How does a small helical protein hold on to a surface where oily side chains lie next to charged groups and exposed backbone? It has to cover the hydrophobic parts while compensating any polar group it cuts off from water. That is the problem at this site on cytidine deaminase from Croceimicrobium, and the binder here is a 70-residue, three-helix minibinder.

Target sequence: MKNIKKLEFHCELQAQSYQDLNPSEWELVQKALEARNRSHSPYSKFQVGAAVRLANQTIIQGANQENAAYPSGLCAERVALFAAGVQFPNMTFEALAVCVPDTSTNLPFPCGGCLQVMAEYEYKQQSGLELFLIYPAEELVFRAESTRHLMPFSFNESHLPE

Starting binder: DARLRRFRGMMRYFLAEMRYALENGDREMFEFYAWQFILMYLAVLIYGYSEEEVEDLIEEFEDLIRRYLQ

Structure prediction before any mutation:
């Protein structure tokens, strides 16, 4: 029997300038940018904002909440998602935006834990949660239709000792 | 072009971090900086720069990805 290693992933990402967003998309982006002002980040000084749009068009904001006991902190994405999940427990989440500070040299990308939380809601609702990763330093947004496009390195080697 | 030079500098920094992570078996760090590189490459494209202007960096990125995957 032949051992076969097969790695396969599919990734679709878009980039857009702020000026190319439609009004609904721009509203979501603006809500995420605004949410940074609600951050509690005395330790990192790194203010992250997030906003989730629900199927009823409600937008719920989140911002990172740091804690001196690190495991007690919570990222902006999870603050928004968990609040939305509690307030609207059976509502489909359509889009999530997350942004870094205007002066950040790091591009916006969710940590693995936040990606897993997003994937949980995608599984629950049986549809994708579109991501808007906001890069204010260049006034750009990176978009993916689902978290599956941000996990191309999360796969196991295919081994065919069948 | 000052913007392109800045973008190329950031891409080189991300590649260096990927290489360091690969050498130390730090998969989470490798993937984080791989995504930083991918997003910066998209920024290069949206500003209208040609792929040729960063082709050397893309080739290095692909080599690191191949080594990461096996």

All structures and outcomes are computed rather than measured, so a change in binding means a change in how a model judges the interface. Each round is compared with the baseline, the best design so far.

Round 1 is Arg6→Phe in the binder's first helix, where the arginine forms a salt bridge with target Glu138. The result is a large predicted loss, and the model cannot place the variant with any confidence. Phenylalanine has no charge to offer the carboxylate, so the salt bridge probably helps anchor this helix. Arg6 stays.

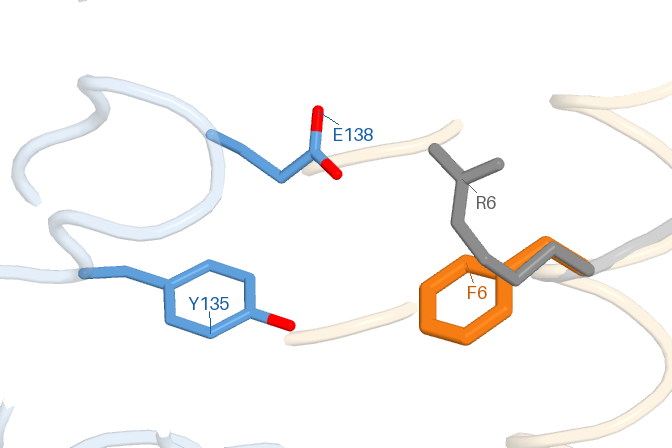
Arg6→Phe, overlaid on the earlier design's pose near target Tyr135 and Glu138, with the old side chain gray, the new one orange and target residues blue. Dashes in these pictures mark polar contacts in a single prediction; the discussion ignores those that don't recur across predictions.

Round 2 makes Ile46→Asn in helix 2, where the isoleucine rests against target Ala15, Gln16 and Leu140. This ranks better and becomes the baseline. Asn46 still touches Ala15 and adds a hydrogen bond to target Ser17, while binder Phe61 and Arg66 pick up target Phe9 and Leu7, respectively. An amide likely suits this partly polar stretch of strand better than a branched hydrocarbon does.

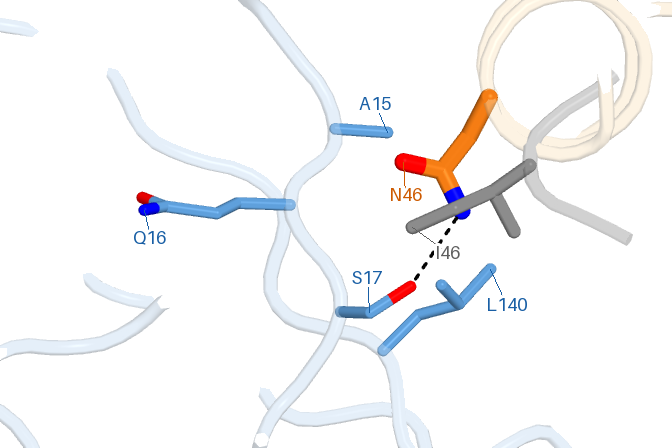
Ile46→Asn beside target Ala15, Gln16, Ser17 and Leu140.

Round 3 tries Phe32→Tyr, at a helix 2 position that only grazes target Asn106. The ranking is essentially unchanged. Tyrosine grazes the same residue, and its hydroxyl apparently finds nothing useful to do. The baseline keeps Phe32.

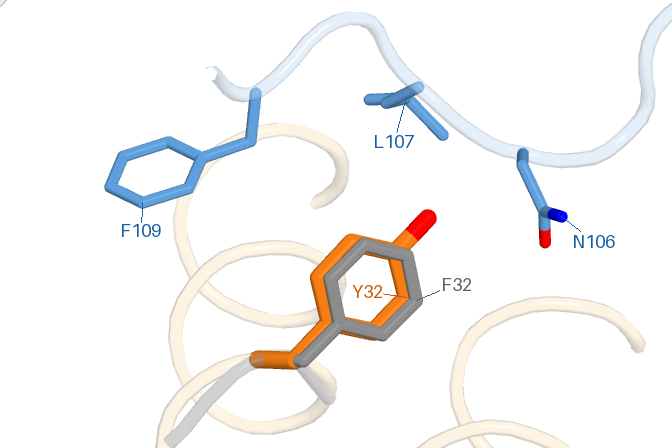
Phe32→Tyr near target Asn106, Leu107 and Phe109.

In round 4, Glu51→Arg reverses the charge of a helix 3 residue with no consistent target contact. There is no clear predicted gain or loss, and it is set aside. The arginine just brushes target Leu160, Pro161 and Glu162, probably too lightly to matter.

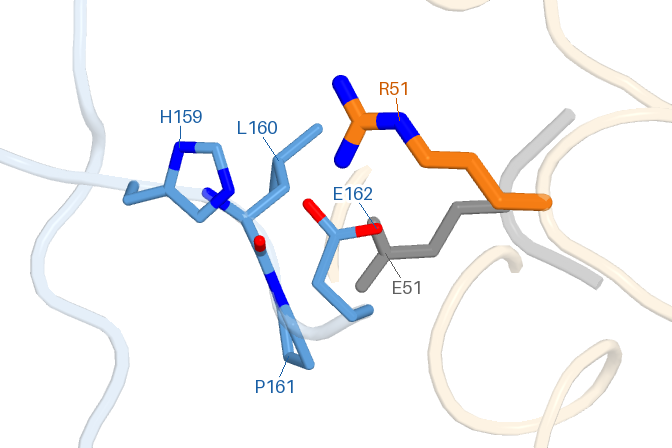
Glu51→Arg with target His159, Leu160, Pro161 and Glu162.

Round 5 is Leu39→Phe in the middle of helix 2, where the leucine sits against target Leu107 and Phe142. The variant ranks worse and is dropped. The ring keeps both partners and also reaches target Leu13, Phe109 and Leu133, but helix 3 pays: binder Glu62 leaves target Leu7, and binder Leu69 leaves target Phe155. The extra bulk may change how the whole bundle sits, so more contact locally need not mean a better interface.

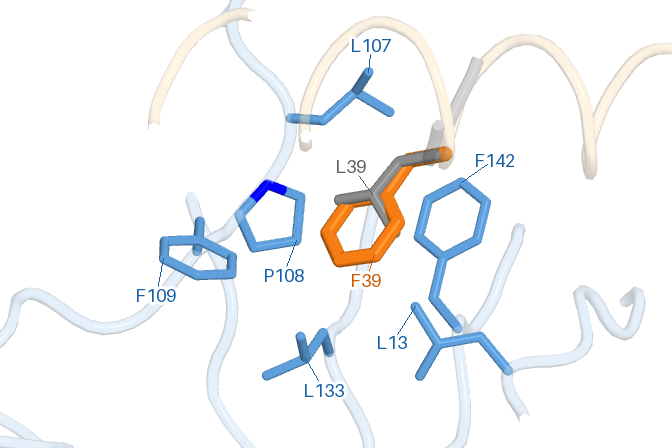
Leu39→Phe among target Leu13, Leu107, Pro108, Phe109, Leu133 and Phe142.

Round 6 brings Leu45→Lys, at a helix 2 position with no regular partner on the target. It ranks level with the baseline and is not kept. Lysine finds no partner either, which presumably explains why the charge is tolerated.

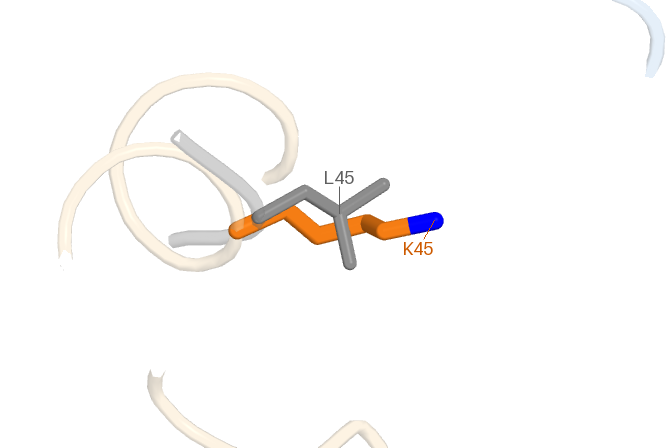
Leu45→Lys, with no target residue close enough to draw.

Round 7 combines Phe32→Tyr, Gln36→Asn and Glu51→Arg. Binder Phe32 and Glu51 have little or no contact, whereas Gln36, in helix 2, lies against target Leu107 and hydrogen-bonds to its backbone. The set ranks about the same, so the baseline stands. Tyr32 now hydrogen-bonds to target Asn106 and touches Phe109, and Arg51 bonds to the backbone of target Leu160. Asn36 keeps the backbone bond but gives up the packing. Gains and losses may cancel, though the substitutions cannot be separated here.

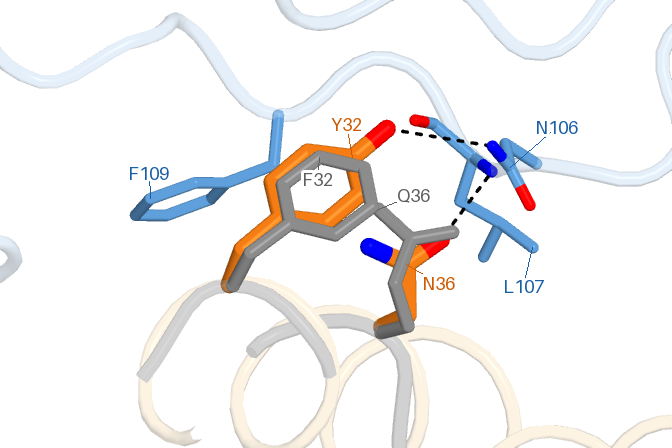
Gln36→Asn and Phe32→Tyr by target Asn106, Leu107 and Phe109.

Round 8 changes that glutamine alone, Gln36→Met, replacing the amide that bonds to the target's Leu107 backbone. This is a predicted loss, and Gln36 is retained. Methionine lies against target Leu107 and Phe109, but the hydrogen bond is gone. Since asparagine kept that bond and was tolerated in combination, the polar link seems worth more than added hydrophobic contact.

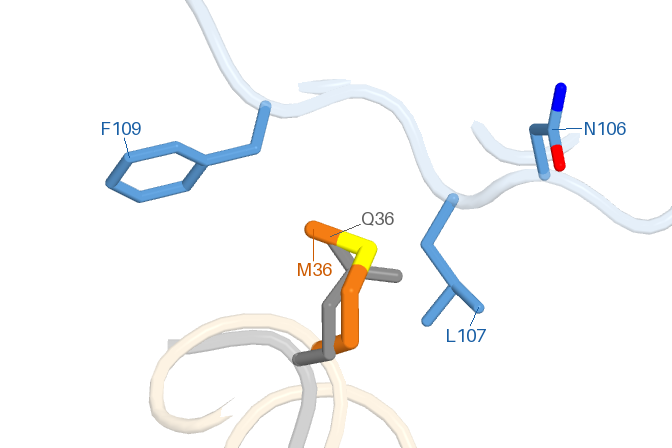
Gln36→Met next to target Asn106, Leu107 and Phe109.

Round 9 makes Phe7→Trp and Met10→Phe in helix 1, together with Asn46→Ala. In the baseline, Phe7 leans on target Glu138, Met10 skims target Thr105, Leu107 and Tyr135, and Asn46 touches target Ala15 and bonds to Ser17. The combination ranks worse and is discarded. Trp7 hydrogen-bonds to Glu138 and reaches target Leu140, and Phe10 contacts Thr105 and Glu138. However, Ala46 cannot bond to Ser17, binder Tyr47 loses its bond to the Glu138 backbone, and binder Leu42 trades target Phe142 for Ala15. Losing the Ser17 bond would fit round 2, but the larger rings could also be responsible.

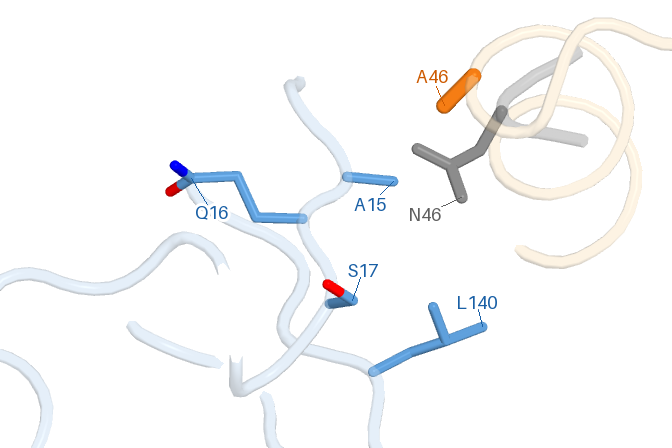
Asn46→Ala with target Ala15, Gln16, Ser17 and Leu140.

Round 10, Ile65→Val, trims a helix 3 side chain that meets target Phe153 and Phe155. The ranking hardly moves, and isoleucine stays. Valine holds Phe153 but no longer reaches Phe155, suggesting that this particular contact is dispensable.

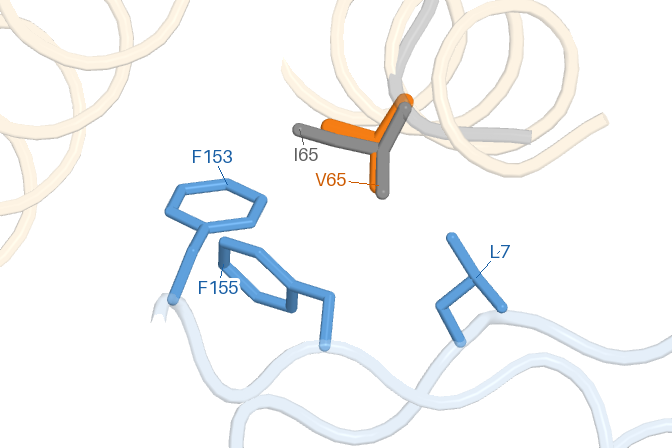
Ile65→Val near target Leu7, Phe153 and Phe155.

Round 11 is Phe7→Arg, replacing the ring that rests on target Glu138. It gives a predicted loss and is not adopted. Arg7 does form a salt bridge with Glu138, but binder Ile38 and Arg66 lose touch with target Phe9 and Leu7, respectively. With binder Arg6 already on that carboxylate, a neighboring cation may not make up for the missing ring.

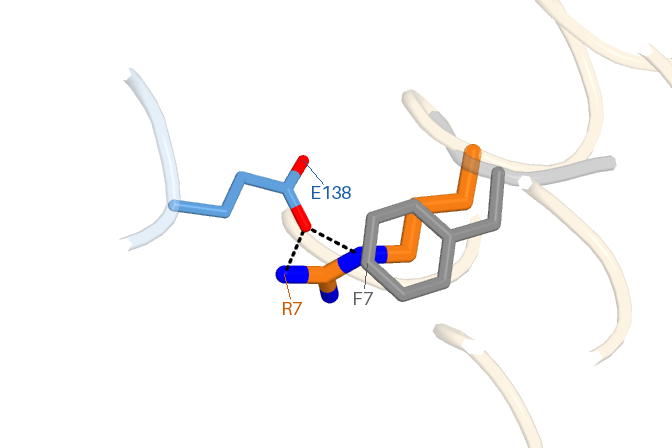
Phe7→Arg beside target Glu138.

Round 12 groups Phe7→Tyr, Tyr47→Arg and Glu51→Arg. Beforehand, Phe7 rests on target Glu138 and Glu51 has no steady partner. Tyr47, at the end of helix 2, hydrogen-bonds to both the side chain and backbone of Glu138 and touches target Leu140. The trio ranks better, and all three enter the baseline.

Tyr7 keeps the ring contact and adds a hydrogen bond to Glu138, while Arg47 preserves the backbone bond and forms a salt bridge. Arg51 bonds to the target's Leu160 backbone, and binder Asn46 gains a bond to the Ala15 backbone and contact with Leu140. Because Glu51→Arg was neutral alone, the richer network around Glu138 is the likelier cause, but no single substitution can take the credit.

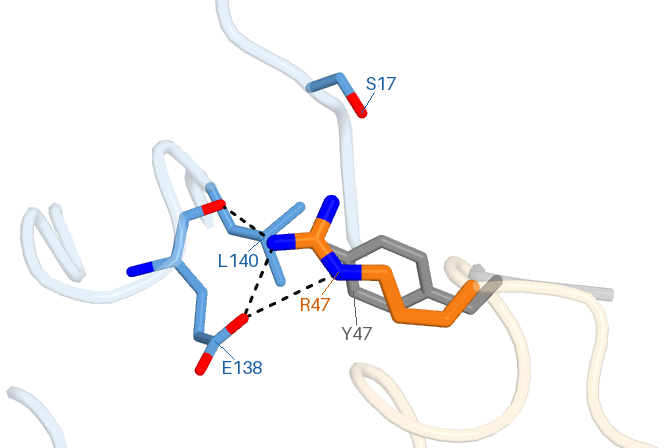
Tyr47→Arg with target Ser17, Glu138 and Leu140.

Round 13 tries Leu45→Val, where the leucine in this baseline touches target Pro161 and Glu162. The predicted effect is neutral, so Leu45 remains. Valine loses those contacts, and elsewhere binder Glu55 pairs with target Lys6. As with lysine earlier, position 45 seems to have little influence.

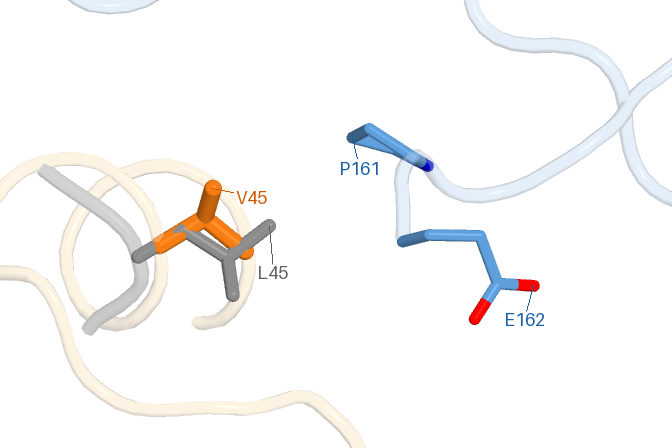
Leu45→Val near target Pro161 and Glu162.

In round 14, Glu62→Asp shortens a helix 3 residue that is only just in reach of target Leu7. It ranks alongside the baseline and is left out. Aspartate brushes target Lys6 and Glu157, probably exchanging one marginal position for another.

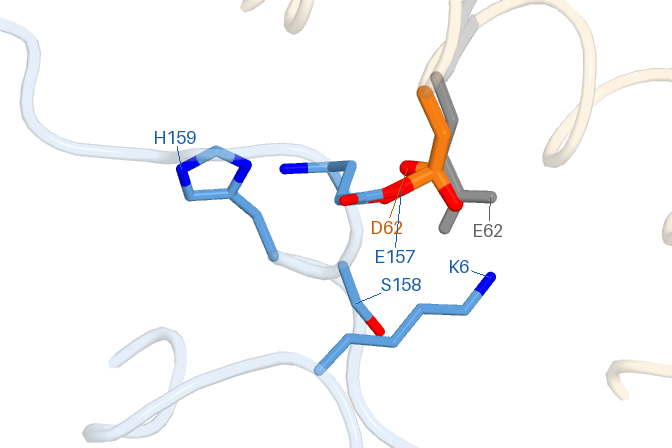
Glu62→Asp with target Lys6, Glu157, Ser158 and His159.

Round 15 applies Met40→Glu, Arg51→His and Leu69→Met. Met40, in helix 2, covers target Leu107 and Tyr135; Arg51 bonds to the target's Leu160 backbone; and Leu69, at the end of helix 3, meets target Phe155. The variant ranks far worse and is rejected. No reliable bound structure emerges, so there are no new contacts to inspect. Pressing a carboxylate against a hydrophobic patch makes Met40→Glu the main suspect, although it is never tested alone.

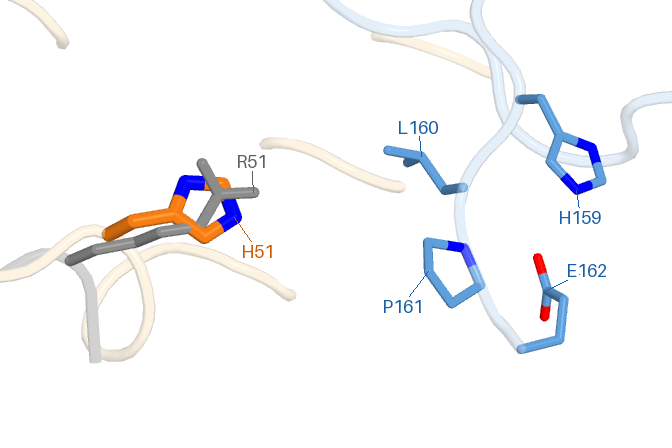
Arg51→His by target His159, Leu160, Pro161 and Glu162.

Round 16 is Tyr13→Arg in helix 1, where the tyrosine has no lasting contact with the target. This yields a predicted gain and becomes the baseline. Arg13 lies along target Thr105 and hydrogen-bonds to its backbone and to Asn106, while binder Arg47 settles against target Leu140. A long, flexible hydrogen-bond donor can apparently engage a polar loop that the rigid ring could not.

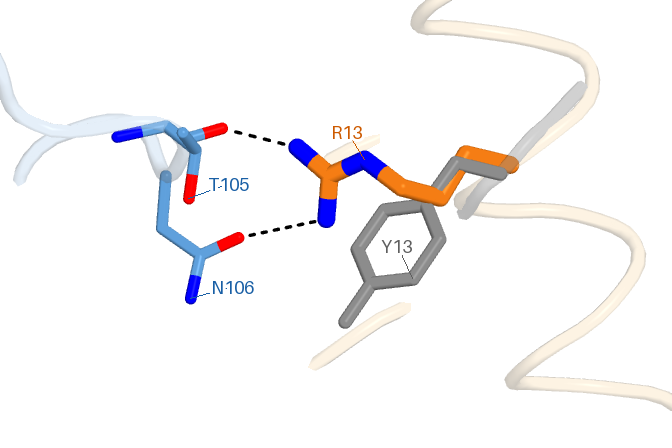
Tyr13→Arg at target Thr105 and Asn106.

That design is the best overall. It carries Phe7→Tyr, Tyr13→Arg, Ile46→Asn, Tyr47→Arg and Glu51→Arg, ranks far better than the start, and has a confidently modelled interface.

Final binder: DARLRRYRGMMRRFLAEMRYALENGDREMFEFYAWQFILMYLAVLNRGYSREEVEDLIEEFEDLIRRYLQ

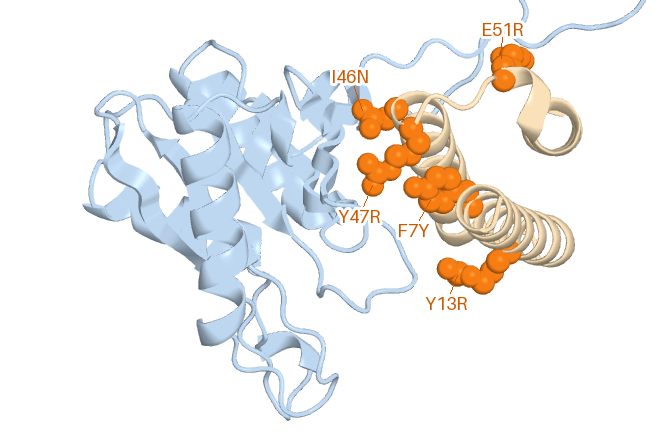
The whole final complex, target pale blue and binder pale orange, with side chains that differ from the start as orange spheres.

For this target, the predictions favor a hydrophobic center bordered by well-placed polar groups. Helix 2 supplies most of that center: binder Trp35 meets target Leu13, Phe109 and Leu150, Ile38 meets Phe9, Cys11 and Phe153, and Leu39, Met40 and Leu42 together cover target Leu107, Phe142 and Leu13. Binder Phe14 adds to the cover on Leu107, and Ile65 and Leu69 extend the interface over target Phe153 and Phe155. Several of these positions are never varied, so their importance is inferred from structure alone.

Around the center, the model prefers arginine at binder position 6 and, as a pair, Tyr7 and Arg47, all addressing target Glu138. It also favors an amide at 36 for the target's Leu107 backbone, asparagine at 46 for target Ala15 and Ser17, and arginine at 13 for target Thr105 and Asn106. Binder positions 32, 45, 51 and 62 tolerate the single substitutions tried. The changes to avoid, by these predictions, are removing the charge at 6, enlarging Leu39 to an aromatic ring, trading the hydrogen bond at 36 for hydrophobic contact, replacing the ring at 7 with arginine and, probably, putting an acid at 40.